# Side-chain swaps in a minibinder against AlkB

The target is the alpha-ketoglutarate-dependent dioxygenase AlkB from Alphaproteobacteria.

Target sequence: MPSLKTRQPQSAGQGDLFRAPDFRAPDLHARDDLPEGFHYQPELITAKEEAELVRQLESLAFQPFDFHGHLANRRVVGFGLRYDFDQRKVVEAPPIPAFLMPLRDKVAAFARLPADSFVHVLINEYRPGAGIGWHRDKPQFDAVAGVSLLAPCSFRLRRKNGTRWARETVTLAPRSAYLMTGPARTEWEHSIPPVAAHRYSITLRTLRPQRSR

Starting minibinder: SKEERRRRLIEDIYRAFKKKYPGLSEAEAEKKFAALLDYVKEQANFDDDDDDTVYTAAADFFIDDPQ

Co-folded model of the target and the binder:
């Protein structure tokens, strides 16, 4: 009496295993499960390129935040154009360092946008236990790309749908890039729960067009 | 108490604001802090969002604003 047929994964899950894997999204999520305008590219950079970027990032003057101990494990540094809330306009911050220009070129190719359209860079360092609460990138920015280094994170997305929340989660692997355009930028919020290991995020942004149509 | 939590969050943000902008005149500080709170209210819900979401909005203001 054969009673062990259910332990054969290939035969027990034959219907599920016959489905073609979704090769369009290496994060194992089907493209239909991701917000419109969210794109993901694993291995945008090599491990050698990652190691060189990390070495350069270690010399930057990252700034912490302290709200009664909250956010203390996340540090940031920004370059390029930024938004001044008092003047309600874009102003210049320190110029984007030369060592980031090859990365910007790769991000621009991935995004299919001109490299010089990526005018803003924000670098986040997440130490173990650090995260970032729910937010959207500021409205003056258009396309947002993020490059992950060292450790993976859970990238959570949510959008209000009437009185309920639609929710999606993407694992951002080291050396990967994501791109947010369209609804992913304007309708969805995102967050990162506390990370288990040290990671960096290099975020590159374009400016929204001057005149709305 | 929602009111106690809201007051605590605002006090934490004000304390961080004073550290971030120590050289402002009284009038400049009042105007900039009002702008900061308006930004935080646009980005987060004090009553419904967790503390780190509210603090994230304040941090975003500091990141983009000149020192």
């Amino acid at each position: 009496m054969p009673s062990l047929k259910t332990r054969q994964p290939q035969s027990a899950g034959q219907g599920d295993l016959f489905r073609a894997p979704d090769f369009r999204a290496p994060d194992l999520h089907a493209r239909d499960d991701l917000p419109e305008g969210f794109h993901y590219q694993p291995e945008l950079i090599t491990a050698k390129e990652e190691a060189e970027l990390v070495r350069q990032l270690e010399s930057l003057a990252f700034q912490p935040f302290d709200f009664h101990g909250h956010l203390a494990n996340r540090r940031v540094v920004g370059f390029g154009l930024r938004y001044d809330f008092d003047q309600r306009k874009v102003v210049e911050a320190p110029p984007i360092p030369a060592f980031l220009m090859p990365l910007r070129d790769k991000v621009a190719a991935f995004a299919r946008l001109p490299a010089d359209s990526f005018v803003h860079v924000l670098i986040n360092e997440y130490r173990p236990g650090a995260g970032i609460g729910w937010h959207r990138d500021k409205p003056q920015f258009d396309a947002v790309a993020g490059v992950s280094l060292l450790a993976p994170c859970s990238f959570r997305l949510r959008r209000k749908n009437g009185t309920r929340w639609a929710r999606e989660t993407v694992t951002l692997a080291p050396r990967s890039a994501y791109l947010m355009t369209g609804p992913a930028r304007t309708e969805w919020e995102h967050s990162i729960p506390p990370v288990a290991a040290h990671r960096y995020s290099i975020t590159l942004r374009t400016l929204r067009p001057q005149r709305s149509r | 108490s929602k009111e106690e939590r809201r007051r605590r969050l605002i006090e934490d943000i004000y304390r961080a604001f004073k550290k971030k902008y120590p050289g402002l005149s009284e009038a400049e500080a009042e105007k900039k802090f009002a702008a900061l709170l308006d930004y935080v209210k646009e980005q987060a819900n004090f009553d419904d969002d967790d503390d780190d979401t509210v603090y994230t909005a304040a941090a975003d203001f500091f990141i983009d604003d000149p020192q």

Every structure here is computed, and every effect comes from comparing predicted interfaces rather than from measurement.

## 1. A58G+D64G

A58G+D64G is predicted to render the binder far less potent at binding the target. In the parent, meaning the best design so far, both residues belong to the binder's third helix. A58 rests against the target's F67, while D64 forms a salt bridge with the target's K138 and a backbone hydrogen bond with its R82.

The variant cannot be placed on the target with confidence. Glycine removes both side chains and tends to destabilize helices, so lost contacts and a floppier helix are both plausible causes. Neither swap can be blamed alone, and the starting design remains the parent.

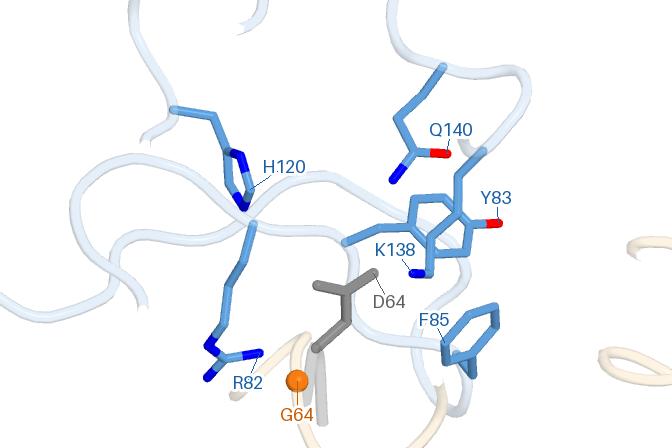
D64G is laid onto the parent's pose near the target's R82, F85 and K138, with the old side chain gray, the new one orange and target residues blue. Each close-up shows one of several predicted models, with close polar atoms joined by dashes; some don't hold up in repeat predictions, and the text doesn't count them.

## 2. A59M

Provided A59M is present, the binder's hold on the target is expected to loosen greatly. The methyl group of A59, on the third helix, lies against the target's F65 and F67. With methionine there, no reliable binding arrangement emerges.

Methionine usually suits aromatic neighbors, but it needs much more room than alanine. The likely lesson is that the helix lies too close to these rings to accept a long side chain. The swap is dropped.

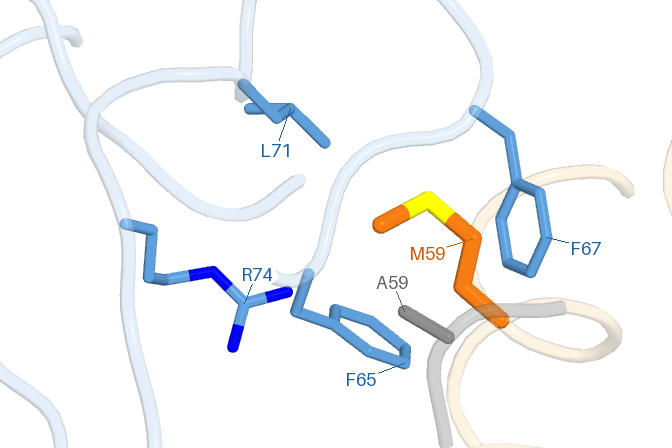
A59M is shown with the target's F65, F67, L71 and R74.

## 3. D65N

With D65N, the binder appears in the model to bind the target more tightly. The binder's D65 sits in the tail after the third helix, close to the target's D84 and D86, where negative charge faces negative charge.

Asparagine has nearly the same shape but is neutral, and it only grazes the target's F85 and D86. Since it adds so little contact, the gain probably comes from relieving repulsion. This variant becomes the parent.

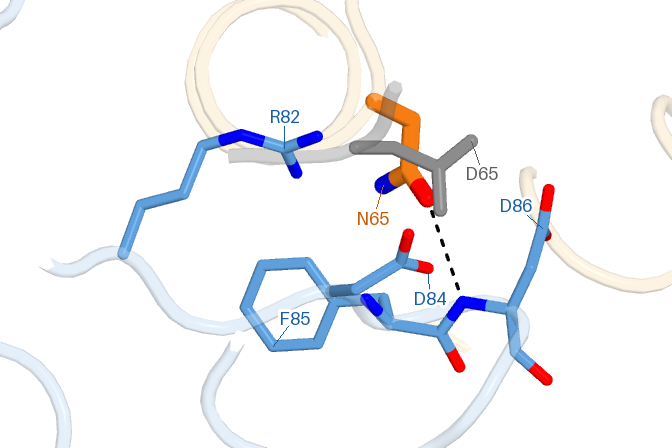
D65N is shown beside the target's D84, F85 and D86.

## 4. Y55W+F61Y

The Y55W+F61Y variant probably binds the target much worse, according to the prediction. Both swaps enlarge aromatic residues on the third helix. In the parent, Y55 nestles against the target's F67, H70 and L71, whereas F61 has no consistent contact with the target.

The variant's position on the target is uncertain. Tryptophan may be too bulky for the space that tyrosine fills, or the hydroxyl added at position 61 may land in an unsuitable environment. The paired swaps cannot separate these possibilities, and neither is kept.

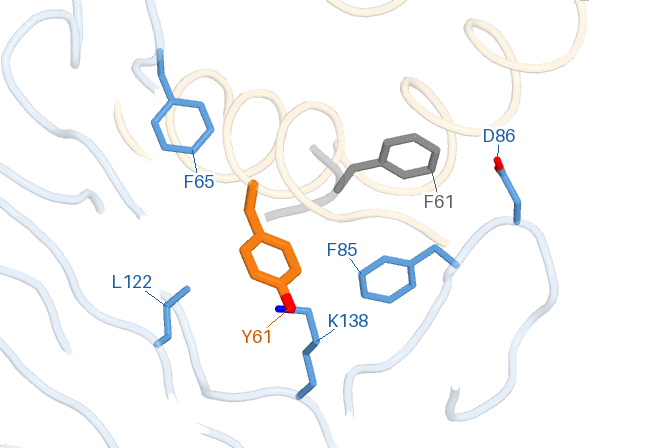
F61Y is laid onto the parent's pose, with the target's F65, F85, D86 and K138 drawn.

## 5. A35G+T53V

As far as binding the target goes, A35G+T53V is predicted to be strongly detrimental. A35, on the second helix, makes no regular target contact, and glycine there merely brushes the target's F85. T53, on the third helix, leans on the target's W134 and hydrogen-bonds to its backbone. Valine keeps the nonpolar contact but has no hydroxyl to make the bond.

Other contacts shift too. The binder's D52 and D60 come to touch the target's G133 and K138, respectively. However, its D49 loses a salt bridge to R158, its Y55 leaves L71, and its T56 loses a hydrogen bond to the G133 backbone. The threonine hydroxyl may help position this whole stretch, although a glycine in the second helix could also contribute. The parent stays.

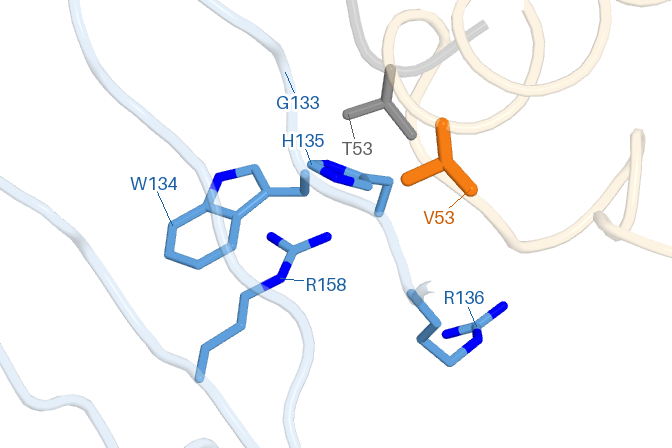
T53V is shown with the target's G133, W134, H135 and R158.

## 6. Y39I

Y39I renders the binder neither more nor less potent at binding the target, as modelled. Y39 on the second helix touches the target's F85, and isoleucine does the same. A nonpolar surface seems sufficient here, with no evident need for the ring or its hydroxyl. Because the swap offers no clear gain, the parent keeps tyrosine.

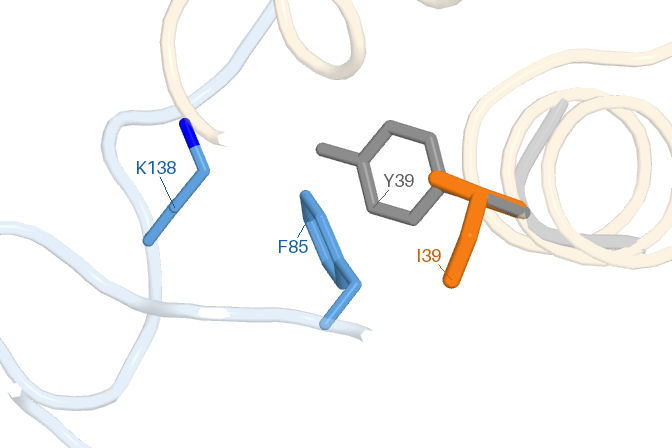
Y39I is shown next to the target's F85 and K138.

## 7. I63Y

Provided I63Y is present, the binder's predicted hold on the target will loosen sharply. I63, near the end of the third helix, fits against a hydrophobic patch formed by the target's F65, V76 and L122.

Tyrosine still reaches V76 and L122 but loses F65. A long, flat ring with a polar tip probably matches this patch less well than compact, branched isoleucine does. The swap is not carried forward.

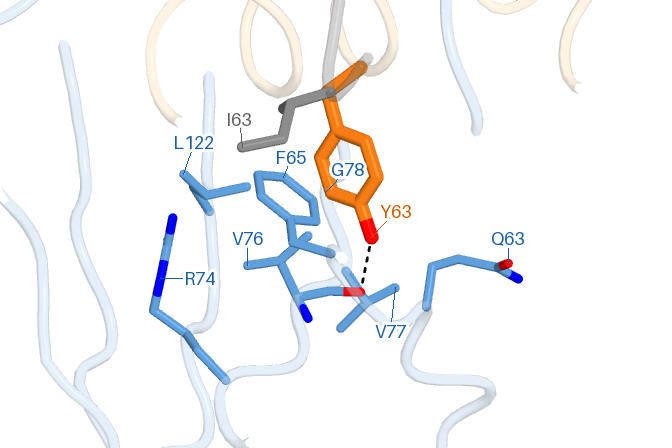
I63Y is shown among target residues including F65, V76 and L122.

## 8. I63F

With I63F, the computed complex suggests that the binder holds the target much less tightly. In place of the isoleucine's contacts with the target's F65, V76 and L122, there is no dependable bound structure at all.

Phenylalanine lacks tyrosine's hydroxyl, so that polar group cannot be the common problem in the two variants. The size and shape of the ring are the likelier cause. Isoleucine stays.

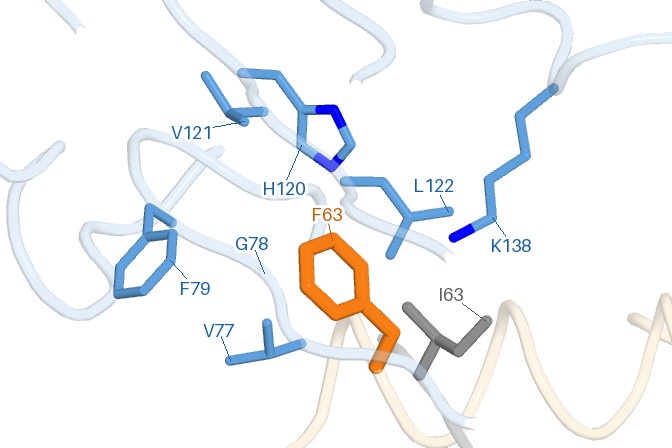
I63F is shown with target residues including F79, H120, L122 and K138.

## 9. D49E+D64I

The D49E+D64I variant is predicted to bind the target far worse. In the parent, D49 reaches from the loop before the third helix to form a salt bridge with the target's R158. D64 pairs with the target's K138, touches its F85 and makes a backbone hydrogen bond to its R82.

The model finds no convincing placement for the variant. Glutamate preserves the charge at position 49 but lengthens the reach, while isoleucine removes the charge at position 64. Both poorly faring variants that alter D64 take away its acid, which hints that the K138 pairing matters, but each also carries another swap. The parent is unchanged.

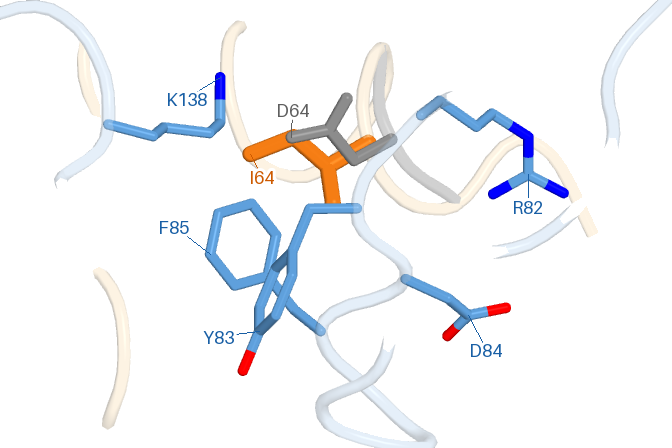
D64I is laid onto the parent's pose near the target's R82, Y83, F85 and K138.

## 10. F61S

As far as modelled binding goes, F61S is highly detrimental. F61 has no persistent target contact in this parent, yet serine at this third-helix position leaves the complex without a well-defined arrangement.

Direct contacts do not explain the result. The ring, which does touch the target's F85 in the starting design, may support the binder's own fold or keep the helix properly oriented. Phenylalanine is retained.

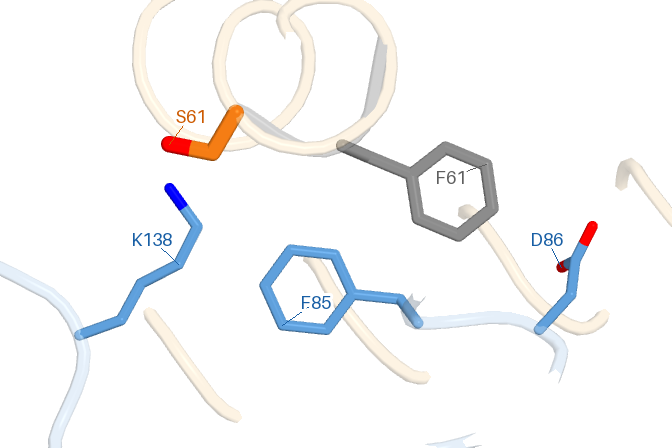
F61S is laid onto the parent's pose beside the target's F85, D86 and K138.

## 11. R15E+Y55F

R15E+Y55F is expected to render the binder more potent at binding the target. Position 15, on the first helix, makes only glancing contact with the target's H68, whether it holds arginine or glutamate. F55 keeps the contacts that Y55 makes with the target's F67, H70 and L71.

The contacts therefore offer no clear explanation. Removing the hydroxyl may suit the largely nonpolar surroundings of position 55, or reversing the charge at position 15 may help electrostatically. The credit belongs to the pair, and both swaps join D65N in the new parent.

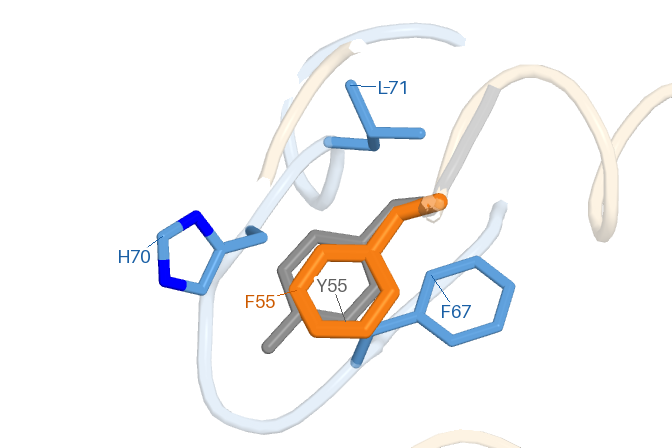
Y55F is shown against the target's F67, H70 and L71.

## 12. A59E

Provided A59E is present, the binder's hold on the target should loosen, by this prediction. A59 touches the target's F65 in the current parent. Glutamate keeps that contact and adds a salt bridge to the target's R74.

A new salt bridge does not guarantee a better interface. As with methionine, the longer side chain probably crowds a close-fitting spot, and placing a charge beside aromatic rings may carry a further cost. The swap is discarded.

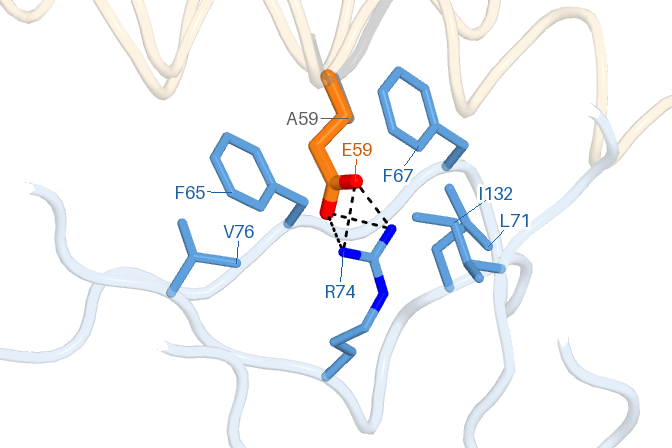
A59E is shown with the target's F65, F67 and R74.

## 13. D49W

With D49W, the binder appears to bind the target far less tightly in the prediction. The salt bridge from the binder's loop to the target's R158 disappears, and tryptophan finds no lasting contact to replace it.

The losses extend beyond the loop: the binder's I13 leaves the target's F67, its D52 loses a hydrogen bond to H70, and its T53 no longer rests on W134. This single swap suggests that a short acid at position 49 helps anchor the wider interface. D49 stays.

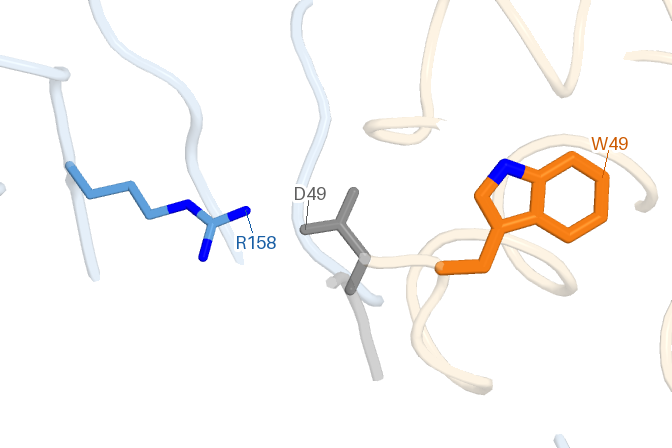
D49W is shown near the target's R158.

## 14. D52M

The D52M variant probably binds the target better, judging by the model. D52, at the start of the third helix, hydrogen-bonds to the target's H70. Methionine gives up that bond and lies along the target's G131, I132, G133 and P194, while the binder's T56 loses some contact with G133.

Glycines leave the target's backbone accessible, and isoleucine and proline offer nonpolar surface, so a flexible hydrophobic chain can settle closely here. That packing seems to outweigh the lost hydrogen bond. D52M is added to the parent.

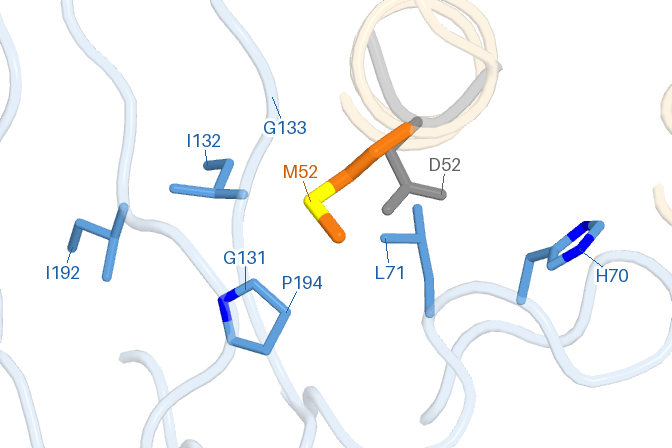
D52M is shown with the target's H70, G131, I132, G133 and P194.

## 15. A59L+N65E

As far as binding the target goes, A59L+N65E is computed to be detrimental. A59 touches the target's F65 and F67 in this parent, but leucine keeps only F65. The binder's I13 also loses the target's F67, and its I63 loses the target's F65. In the tail, N65 rests on the target's F85, whereas glutamate brings negative charge back near the target's D84 and D86.

Crowding at position 59 and repulsion at position 65 would each agree with earlier variants, though their shares cannot be separated here. Neither swap is kept.

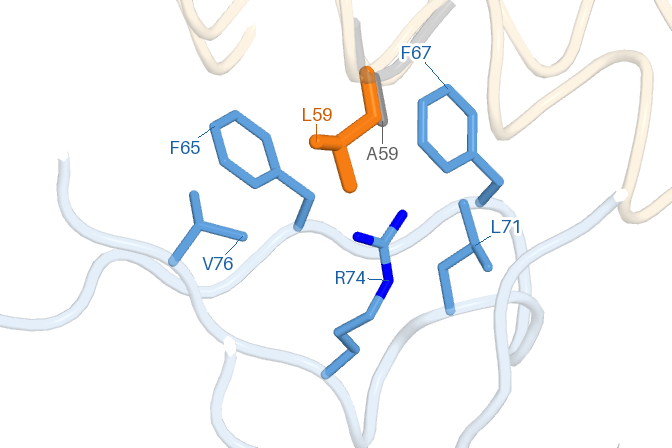
A59L is shown with the target's F65, F67, L71 and R74.

## 16. D48E

D48E leaves the binder about as potent at binding the target as before, in the prediction. Neither acid at this loop position makes sustained contact with the target. Unlike its neighbor D49, the binder's D48 has no target partner, which probably explains why extra length matters so little. The parent keeps aspartate.

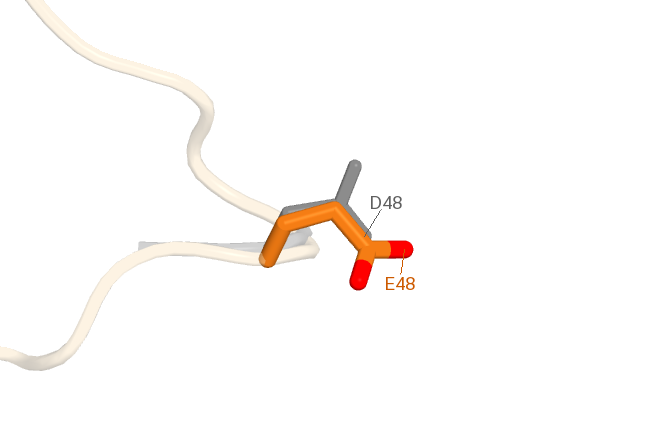
D48E is shown with no target residue close enough to be drawn.

## 17. F61W

Provided F61W is present, the binder's hold on the target is predicted to loosen considerably. In this parent, F61 lies against the target's F85, but tryptophan does not maintain any target contact. The binder's D64 also loses F85, and its distant D49 loses the salt bridge to the target's R158.

Serine and tryptophan each fare badly at position 61, as does tyrosine in a paired swap. The position seems to need phenylalanine's particular size and nonpolar character, perhaps to seat the third helix. The swap is dropped.

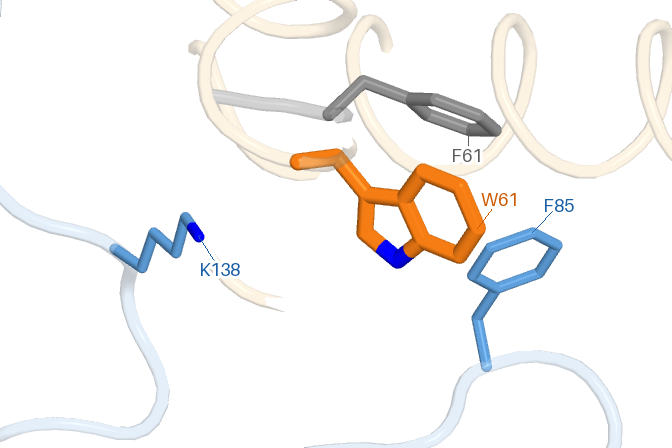
F61W is shown beside the target's F85 and K138.

## The final design

The best design is the parent established by variant 14. It carries R15E+D52M+Y55F+D65N and is predicted to bind far better than the starting design, with a confidently modelled interface.

Final minibinder: SKEERRRRLIEDIYEAFKKKYPGLSEAEAEKKFAALLDYVKEQANFDDDDDMTVFTAAADFFIDNPQ

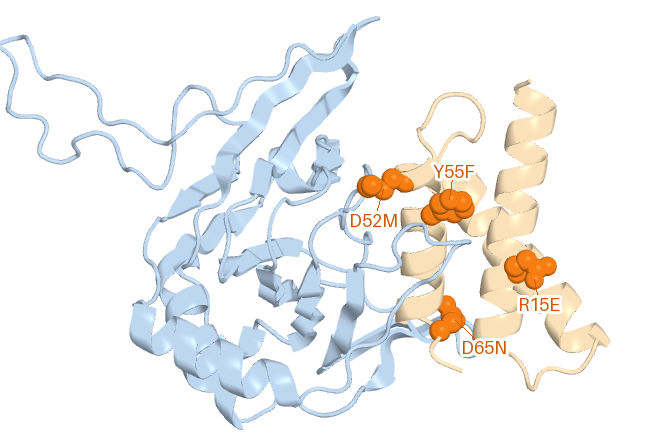
The final complex is shown with the target pale blue, the binder pale orange and the side chains that differ from the start as orange spheres.

## What this target wants from a binder

The predictions favor a closely fitted third helix that covers the target's hydrophobic surfaces. The binder's F55, A58, A59 and F62 gather around the target's F65 and F67, with I13 and A16 from the first helix also meeting F67. Position 59 does best as a small alanine, and position 63 as a branched isoleucine against the target's F65, V76 and L122. Flexible methionine at position 52 suits the target's G131 to G133 and P194. Beside the target's F85, position 61 favors phenylalanine, while position 39 accepts tyrosine or isoleucine.

Polar contacts appear to hold this helix in place. The favored design keeps short acids at positions 49 and 64, facing the target's R158 and K138, and threonines at 53 and 56, bonded to the backbone of the target's W134 and G133. Of these, only D49 is tested by a single swap. Position 65 favors neutral asparagine near the target's D84 and D86.

The predictions argue against longer side chains at position 59, aromatic rings at 63, replacing F61, removing the charge at 49 and putting an acid at 65. Glycine in the helices also warrants caution, although it appears only in paired swaps.